# Fitting a Minibinder to Abasic Site Processing Protein

This site on abasic site processing protein mixes aromatic rings and prolines with positively charged lysines and arginines, many of them on loops. A binder must cover nonpolar surface while leaving those charges paired or in contact with water. All structures and binding effects here are computed, and none is measured.

Target sequence: MCTNYRAPHEDYEIRELRIEPFSDLYRDFPWKPEIFPDYLAPIVRTGGDGVEAVVANFGMMPKAFQPAGKHFMTVNARSETVAEKPAYRTAWRAGQRCLIPAAWIYEPNWETGKHVRYRIGVGEWEPYCVAGIWRAWRGPDGAETLAMSMLTVNADEHPVMKHMHKPADEKRSVVILRPHDYEEWLTTPNIEAARAMLQLYPADDMAAEPVGAAP

Starting 72-residue binder: LTDGFEISAEILKSGDETWLLVAVEDGPRPWTVWRNVTNPEEIVFNRSFPPLSASDVERVLERLKEEYGIGR

Modelled complex:
């Protein structure tokens, strides 16, 4: 389960995504580089006039819309059940897909039998997009809050991601999309075609390394 | 709500408490209902506009009982 990631933050990271509206968003709404649950983070979605970049809550069920004192985690949506789970089904069935830009994600590596913090990226640490879904929440005063969740797939046999979970746990991976797939992911009206795009990223093209113990 | 509304439900745990998260859909309009199963008199509706009426809440609870055996 990915509960923590680094959003593109440095100027070169933002430019290397080559998503035009993304650069304008950062100037207007600078996000924190380290994204935790209930932080605002950039997403890319289809708007009325094409592709747009907006900020959204990391977690489909923002804390303000949960029972008081509850923090149910809704940052990852399992692709196998996304159409049925209450937190995700409405967004998925409505075709509310997004790109979630990342410089890398964080995962616990369990190869040593102990939690070792790793960062997971692609190639030479180029920024990339994770497949996501989004929805809107409207409060009693009419204010709108956007929320998003990362989609996941089974990774029991994935050479990199299988190590990012306790030995007894099911292995999961976020879905890293390739740039040539971004438009179809965002726009296809065929939900089964969108589901078919949810594939494991080739392990040979991934980067994974320890980032040291947190301070 | 029309008679064709749909629900889906999931049990979630928080410490010693058990909660039910319910999505209620009537065409394109979704609602979220939270119910504390450990303390079943506590029901929290989403704060999205428009809220469900008290009578519609009762219809949701009856449907949960019928479809999920939930309504303790």
């Amino acid at each position: 389960m990915c509960t923590n990631y680094r959003a593109p933050h440095e100027d070169y990271e933002i430019r290397e995504l080559r998503i035009e509206p993304f650069s304008d968003l950062y100037r207007d709404f600078p996000w924190k580089p380290e994204i935790f649950p209930d932080y605002l983070a950039p997403i890319v979605r289809t708007g009325g006039d094409g592709v747009e970049a907006v900020v959204a809550n990391f977690g489909m069920m923002p804390k303000a819309f949960q029972p008081a004192g509850k923090h149910f985690m809704t940052v990852n949506a399992r692709s196998e059940t996304v159409a049925e789970k209450p937190a995700y089904r409405t967004a998925w069935r409505a075709g509310q897909r997004c790109l979630i830009p990342a410089a890398w994600i964080y995962e616990p590596n369990w190869e040593t039998g102990k939690h070792v913090r790793y960062r997971i990226g692609v190639g030479e640490w180029e920024p990339y997009c994770v497949a996501g879904i989004w929805r809107a929440w409207r409060g009693p005063d009419g204010a709108e809050t956007l929320a998003m969740s990362m989609l996941t797939v089974n990774a029991d046999e994935h050479p990199v991601m299988k190590h990012m979970h306790k030995p007894a746990d099911e292995k999961r991976s976020v879905v890293i999309l390739r740039p040539h797939d971004y438009e179809e992911w965002l726009t296809t009206p065929n939900i089964e075609a969108a589901r078919a795009m949810l594939q494991l990223y080739p392990a040979d093209d991934m980067a994974a390394e320890p980032v040291g113990a947190a301070p | 709500l029309t008679d064709g509304f749909e629900i889906s439900a999931e049990i979630l745990k928080s410490g010693d408490e058990t909660w039910l998260l319910v999505a209620v859909e009537d065409g394109p309009r979704p609602w979220t209902v939270w119910r504390n199963v450990t303390n079943p008199e506590e029901i929290v509706f989403n704060r999205s506009f428009p809220p469900l009426s008290a009578s519609d809440v009762e219809r949701v609870l009856e449907r949960l009982k019928e479809e999920y055996g939930i309504g303790r």

Each round makes replacements in the parent, the best design so far. Residues belong to the binder unless marked as the target's.

## The lysine and arginine contacts

Q: Glu17 forms a salt bridge with target Lys70, while Arg47 meets the target's Phe65 and Ala64 backbone. Is E17W/R47W predicted to improve on the parent?

A: No, it is a step backward. Neither tryptophan finds a lasting contact, and Trp19 leaves target Lys70. The rings probably give up polar interactions without adding packing.

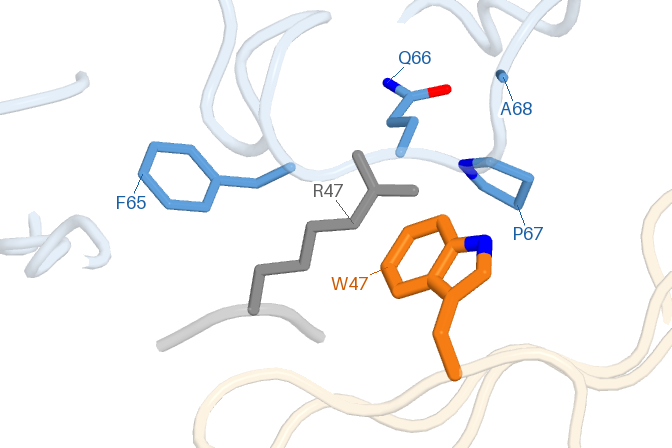
R47W near target Phe65 and Pro67, with the old side chain gray, the new one orange and target residues blue. Dashes in these pictures mark polar contacts in a single prediction; the text follows the consensus of the predictions, so the two can differ.

Q: Glu25 pairs with target Arg89 and Arg93, and Trp34 lies against target Met61, Gln66, Pro67 and Phe72. Would E25L/W34I be a gain or a loss for binding?

A: A large predicted loss. The variant has no reliable placement on the target. Missing salt bridges, missing aromatic surface or both could be responsible.

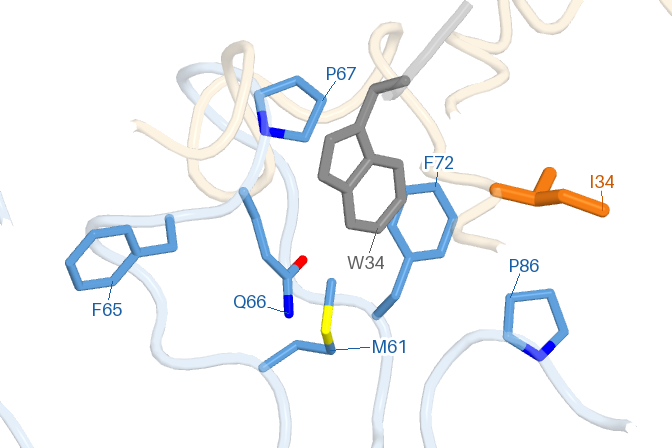
W34I among target Met61, Pro67 and Phe72.

Q: Ser8 rests on target Arg89, and Asn46 has no regular partner. Can S8A/N46D be made without sacrificing binding?

A: Yes, binding is expected to improve, and this becomes the parent. Ala8 touches target Pro86 as well as Arg89, and Asp46 reaches target Trp137. A methyl group may suit the proline ring, and added negative charge may suit this basic site.

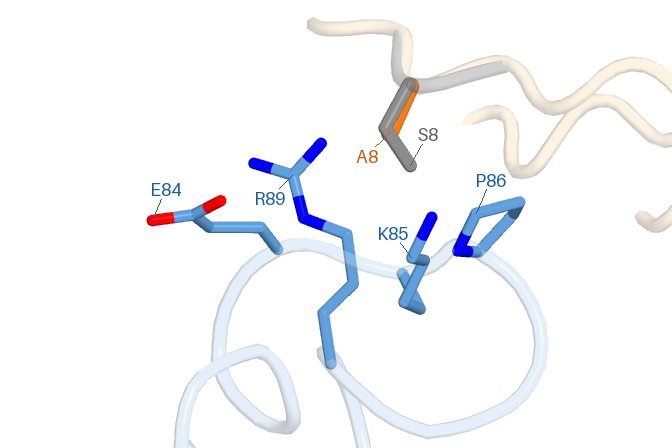
S8A beside target Pro86 and Arg89.

## Around target Pro86 and Thr90

Q: Glu10 bridges to target Lys85, and both it and Ala23 touch target Pro86. Is E10L/A23L tolerated without loss of affinity?

A: No, predicted affinity falls sharply, and the binder's position becomes uncertain. Leucine cannot replace glutamate's charge pairing, a plausible cause that this double replacement does not isolate.

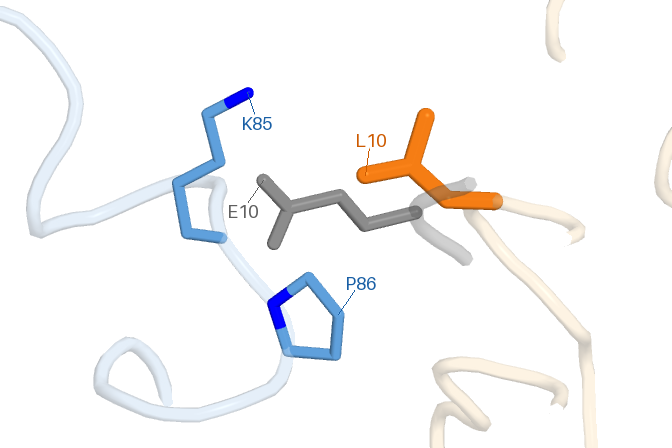
E10L beside target Lys85 and Pro86.

Q: Pro30 sits on target Thr90, while loop residue Glu42 makes no stable contact. Does P30T/E42R improve on the parent?

A: No, the two are predicted to be roughly equal, so the parent stays. Thr30 keeps the contact and Arg42 finds none, which may explain the tie. Val44 parts from target Pro67 at no evident cost.

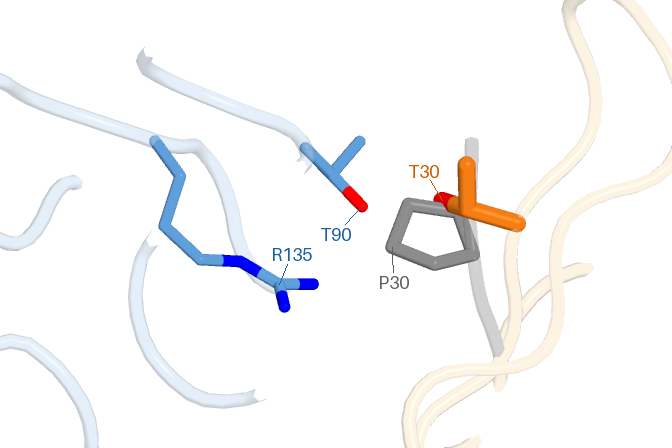
P30T with target Thr90 and Arg135.

## The target's loop surfaces

Q: Ser14 hydrogen-bonds to target Lys70 and touches target Phe72, part of the patch that Trp34 covers. Would S14W/W34I strengthen or weaken binding?

A: It is predicted to weaken greatly, with no dependable bound arrangement. Both variants containing W34I fare badly, suggesting that branched isoleucine substitutes poorly for a flat indole, though neither tests it alone.

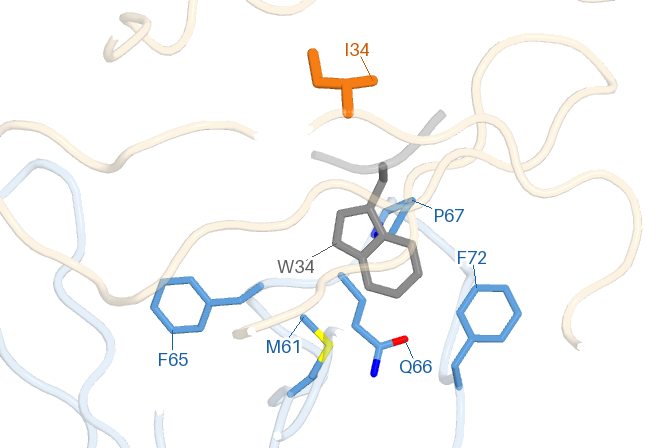
W34I with target Met61, Phe65, Pro67 and Phe72.

Q: Glu10 pairs with target Lys85, and Ser48 only grazes target Phe65, Trp137 and Arg138. Can E10M/S48R be introduced with binding intact?

A: No, computed binding drops steeply, and new contacts cannot be assigned. Methionine offers length without charge, and Arg48 might also be repelled by target Arg138.

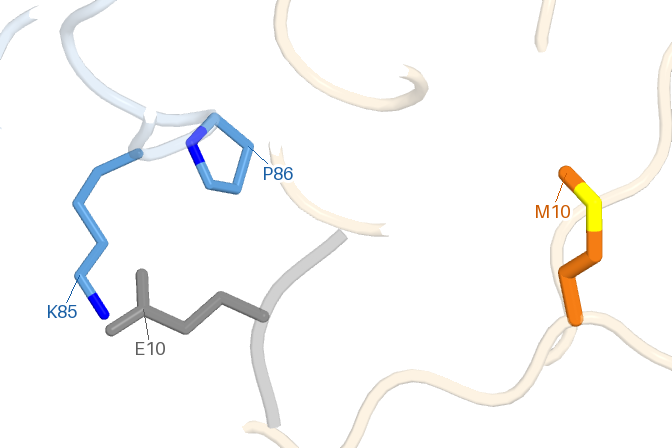
E10M next to target Lys85 and Pro86.

Q: Trp19 covers target Pro67, Lys70 and Phe72, while Glu10 lies along target Lys85 and Pro86. Is affinity preserved with E10Y/W19F?

A: No, much of the predicted affinity is lost, and no trustworthy complex emerges. The smaller ring at 19 may contribute, but three poor variants lacking Glu10 point toward its salt bridge.

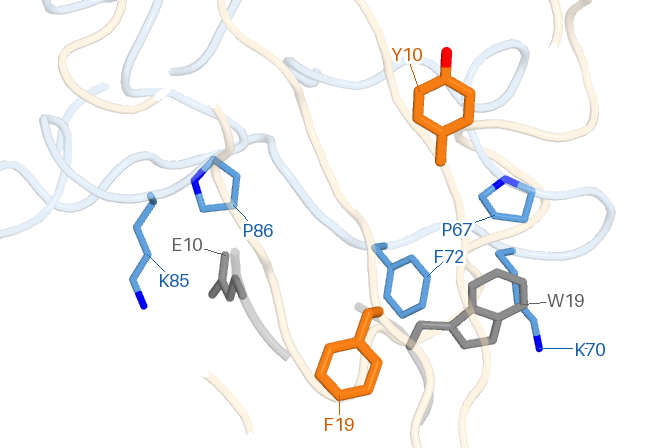
E10Y/W19F with target Pro67, Lys70, Phe72, Lys85 and Pro86.

## Across the binder's strands

Q: Trp31 and Arg35, on the third strand, have no persistent target contacts. Is W31Y/R35F an improvement on the parent?

A: Yes, a large predicted improvement, and it becomes the parent. Neither new ring engages the target. Elsewhere, Ala23 gains target Arg89, Asp46 and Arg47 replace Val44 against target Pro67, and Phe49 loses target Pro140 and a backbone hydrogen bond to target Arg138. These shifts do not clearly explain the gain, which may arise within the binder's own fold.

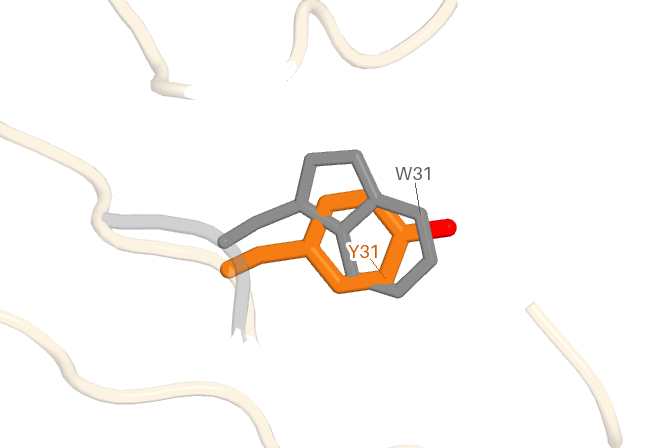
W31Y, with no target residue near enough to draw.

Q: Leu12 touches target Phe72, and Ala23 touches target Pro86 and Arg89. Would L12K/A23L be a gain or a loss?

A: Neither is predicted, and the parent stays. Both positions keep their partners, while Thr32 gains target Met61, Leu21 loses target Ala87, and Glu25 loses its bridge to target Arg93. Leucine apparently fits at 23 in this parent, casting further suspicion on E10L in the earlier pair.

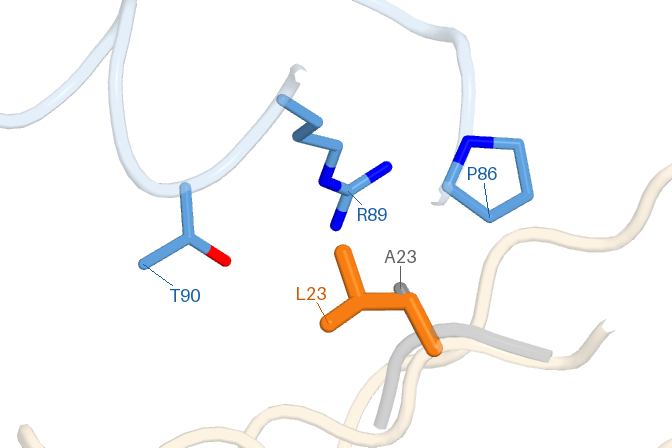
A23L near target Pro86, Arg89 and Thr90.

Q: Arg47 leans on target Pro67, and Phe49 on target Phe65 and Trp137. Can R47E/F49I be made without losing binding?

A: No, binding is expected to fall substantially. Both new residues disengage, although Thr32 gains a hydrogen bond to target Arg135. The fourth strand probably benefits from aromatic packing, arginine's long reach or both.

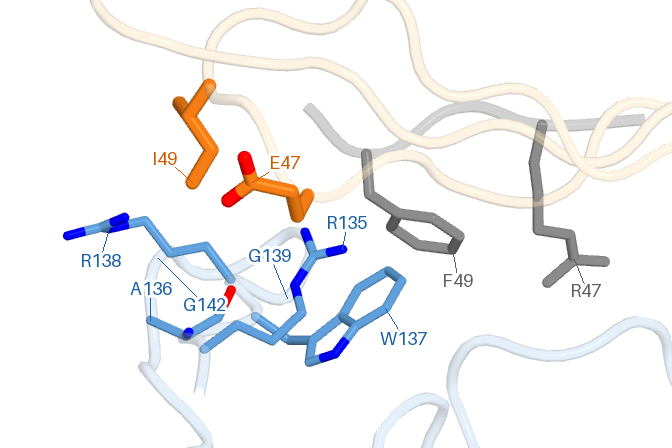
R47E/F49I with target Arg135, Trp137 and Arg138.

Q: Leu21 nestles against target Met61, Pro86 and Ala87, and Thr32 meets target Trp137. Is L21Y/T32L tolerated?

A: No, modelled affinity is far lower. Both positions retain their partners, Leu32 adds target Met61, and Ala23 loses target Arg89. The contacts hardly explain so large a loss, though the bulkier side chains may crowd the interface.

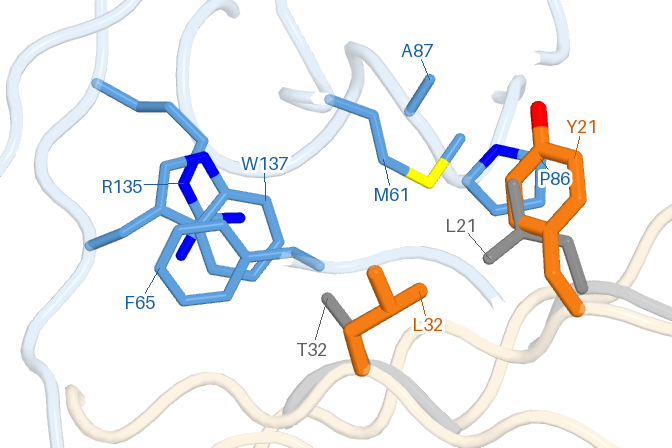
L21Y/T32L among target Met61, Pro86, Ala87 and Trp137.

## Beside the target's helix

Q: Pro30 contacts target Thr90, and Asp46 now contacts target Pro67. Is P30V/D46N predicted to surpass the parent?

A: No, it is about level and is not kept. Both contacts persist, and Arg47 adds a hydrogen bond to the target's Gln66 backbone. The charge at 46 appears dispensable here.

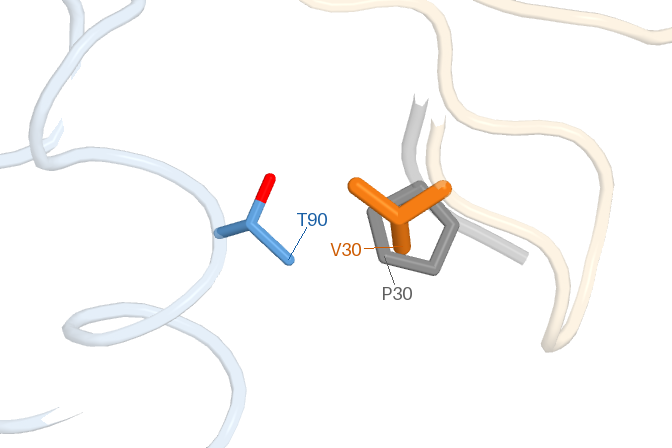
P30V beside target Thr90.

Q: Loop residue Asp16 has no consistent partner, and Pro30 rests on target Thr90. Would D16K/P30V help or hurt binding?

A: Neither, by prediction, so the parent remains. Lys16 stays unengaged and Val30 meets target Thr90, a contact that several compact side chains seem able to supply.

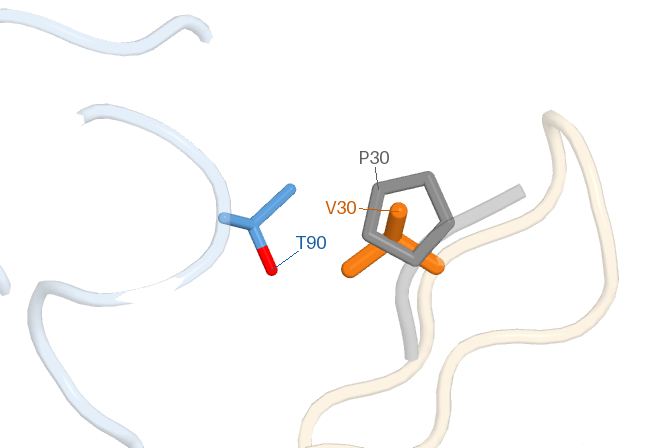
P30V and the neighbouring target Thr90.

Q: Ala8 touches target Arg89, and Glu17 pairs with target Lys70. Can A8P/E17A be made at no cost to binding?

A: No, predicted binding drops. Pro8 keeps its contact, but Ala17 has none. The missing salt bridge may matter, as in the first round, and proline may also distort the strand.

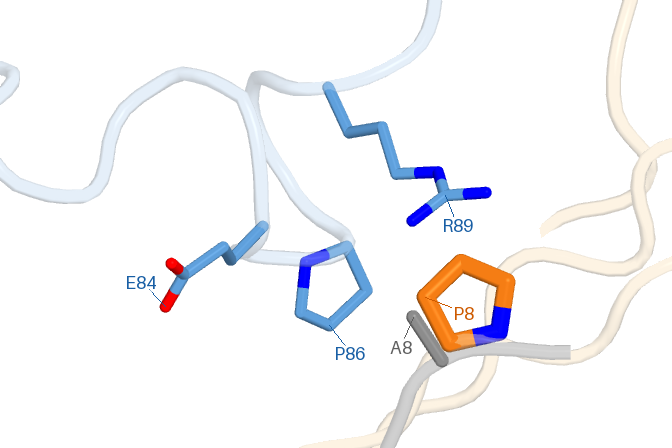
A8P near target Glu84, Pro86 and Arg89.

## Around target Phe65

Q: Trp34 covers target Met61, Gln66, Pro67 and Phe72 and hydrogen-bonds to the target's Phe65 backbone. Phe49 meets target Phe65 and Trp137. Is W34A/F49W tolerated without loss of affinity?

A: No, predicted affinity declines. Ala34 merely brushes target Pro67, while Trp49 keeps its partners and spreads onto target Gln66 and Pro67, perhaps partly compensating for the missing indole.

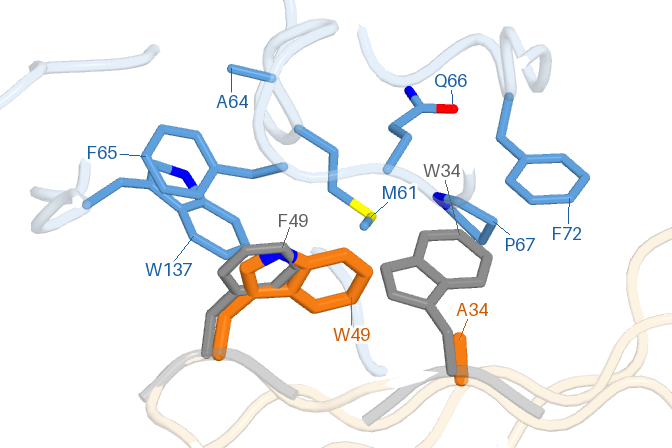
W34A/F49W among target Met61, Phe65, Pro67, Phe72 and Trp137.

## The whole interface

The best design carries S8A/W31Y/R35F/N46D. It is predicted to bind far better than the start, with a confidently modelled interface.

Final sequence: LTDGFEIAAEILKSGDETWLLVAVEDGPRPYTVWFNVTNPEEIVFDRSFPPLSASDVERVLERLKEEYGIGR

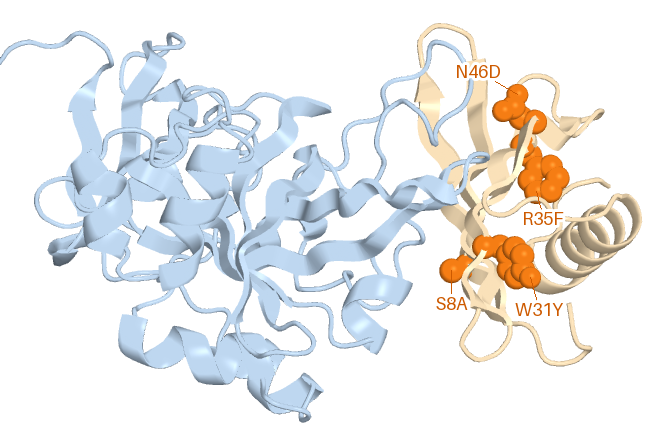
The final complex, with the target pale blue, the binder pale orange and the side chains changed by S8A/W31Y/R35F/N46D as orange spheres.

The predictions favor a nonpolar centre bordered by acidic side chains. Aromatic Trp19, Trp34 and Phe49 cover the target's Phe65, Pro67, Phe72 and Trp137, with moderately sized Leu21 and Thr32 alongside. Glu10, Glu17 and Glu25 pair with target Lys85, Lys70 and Arg89/Arg93, respectively. Alanine suits position 8, and Tyr31 with Phe35 is favored despite making no steady target contact.

Positions 12, 16, 23, 30, 42 and 46 accept some variation. Because replacements come in pairs, individual roles remain inferences, but the predictions argue against removing the interface glutamates, shrinking the contacting aromatics, or enlarging positions 21 and 32 together.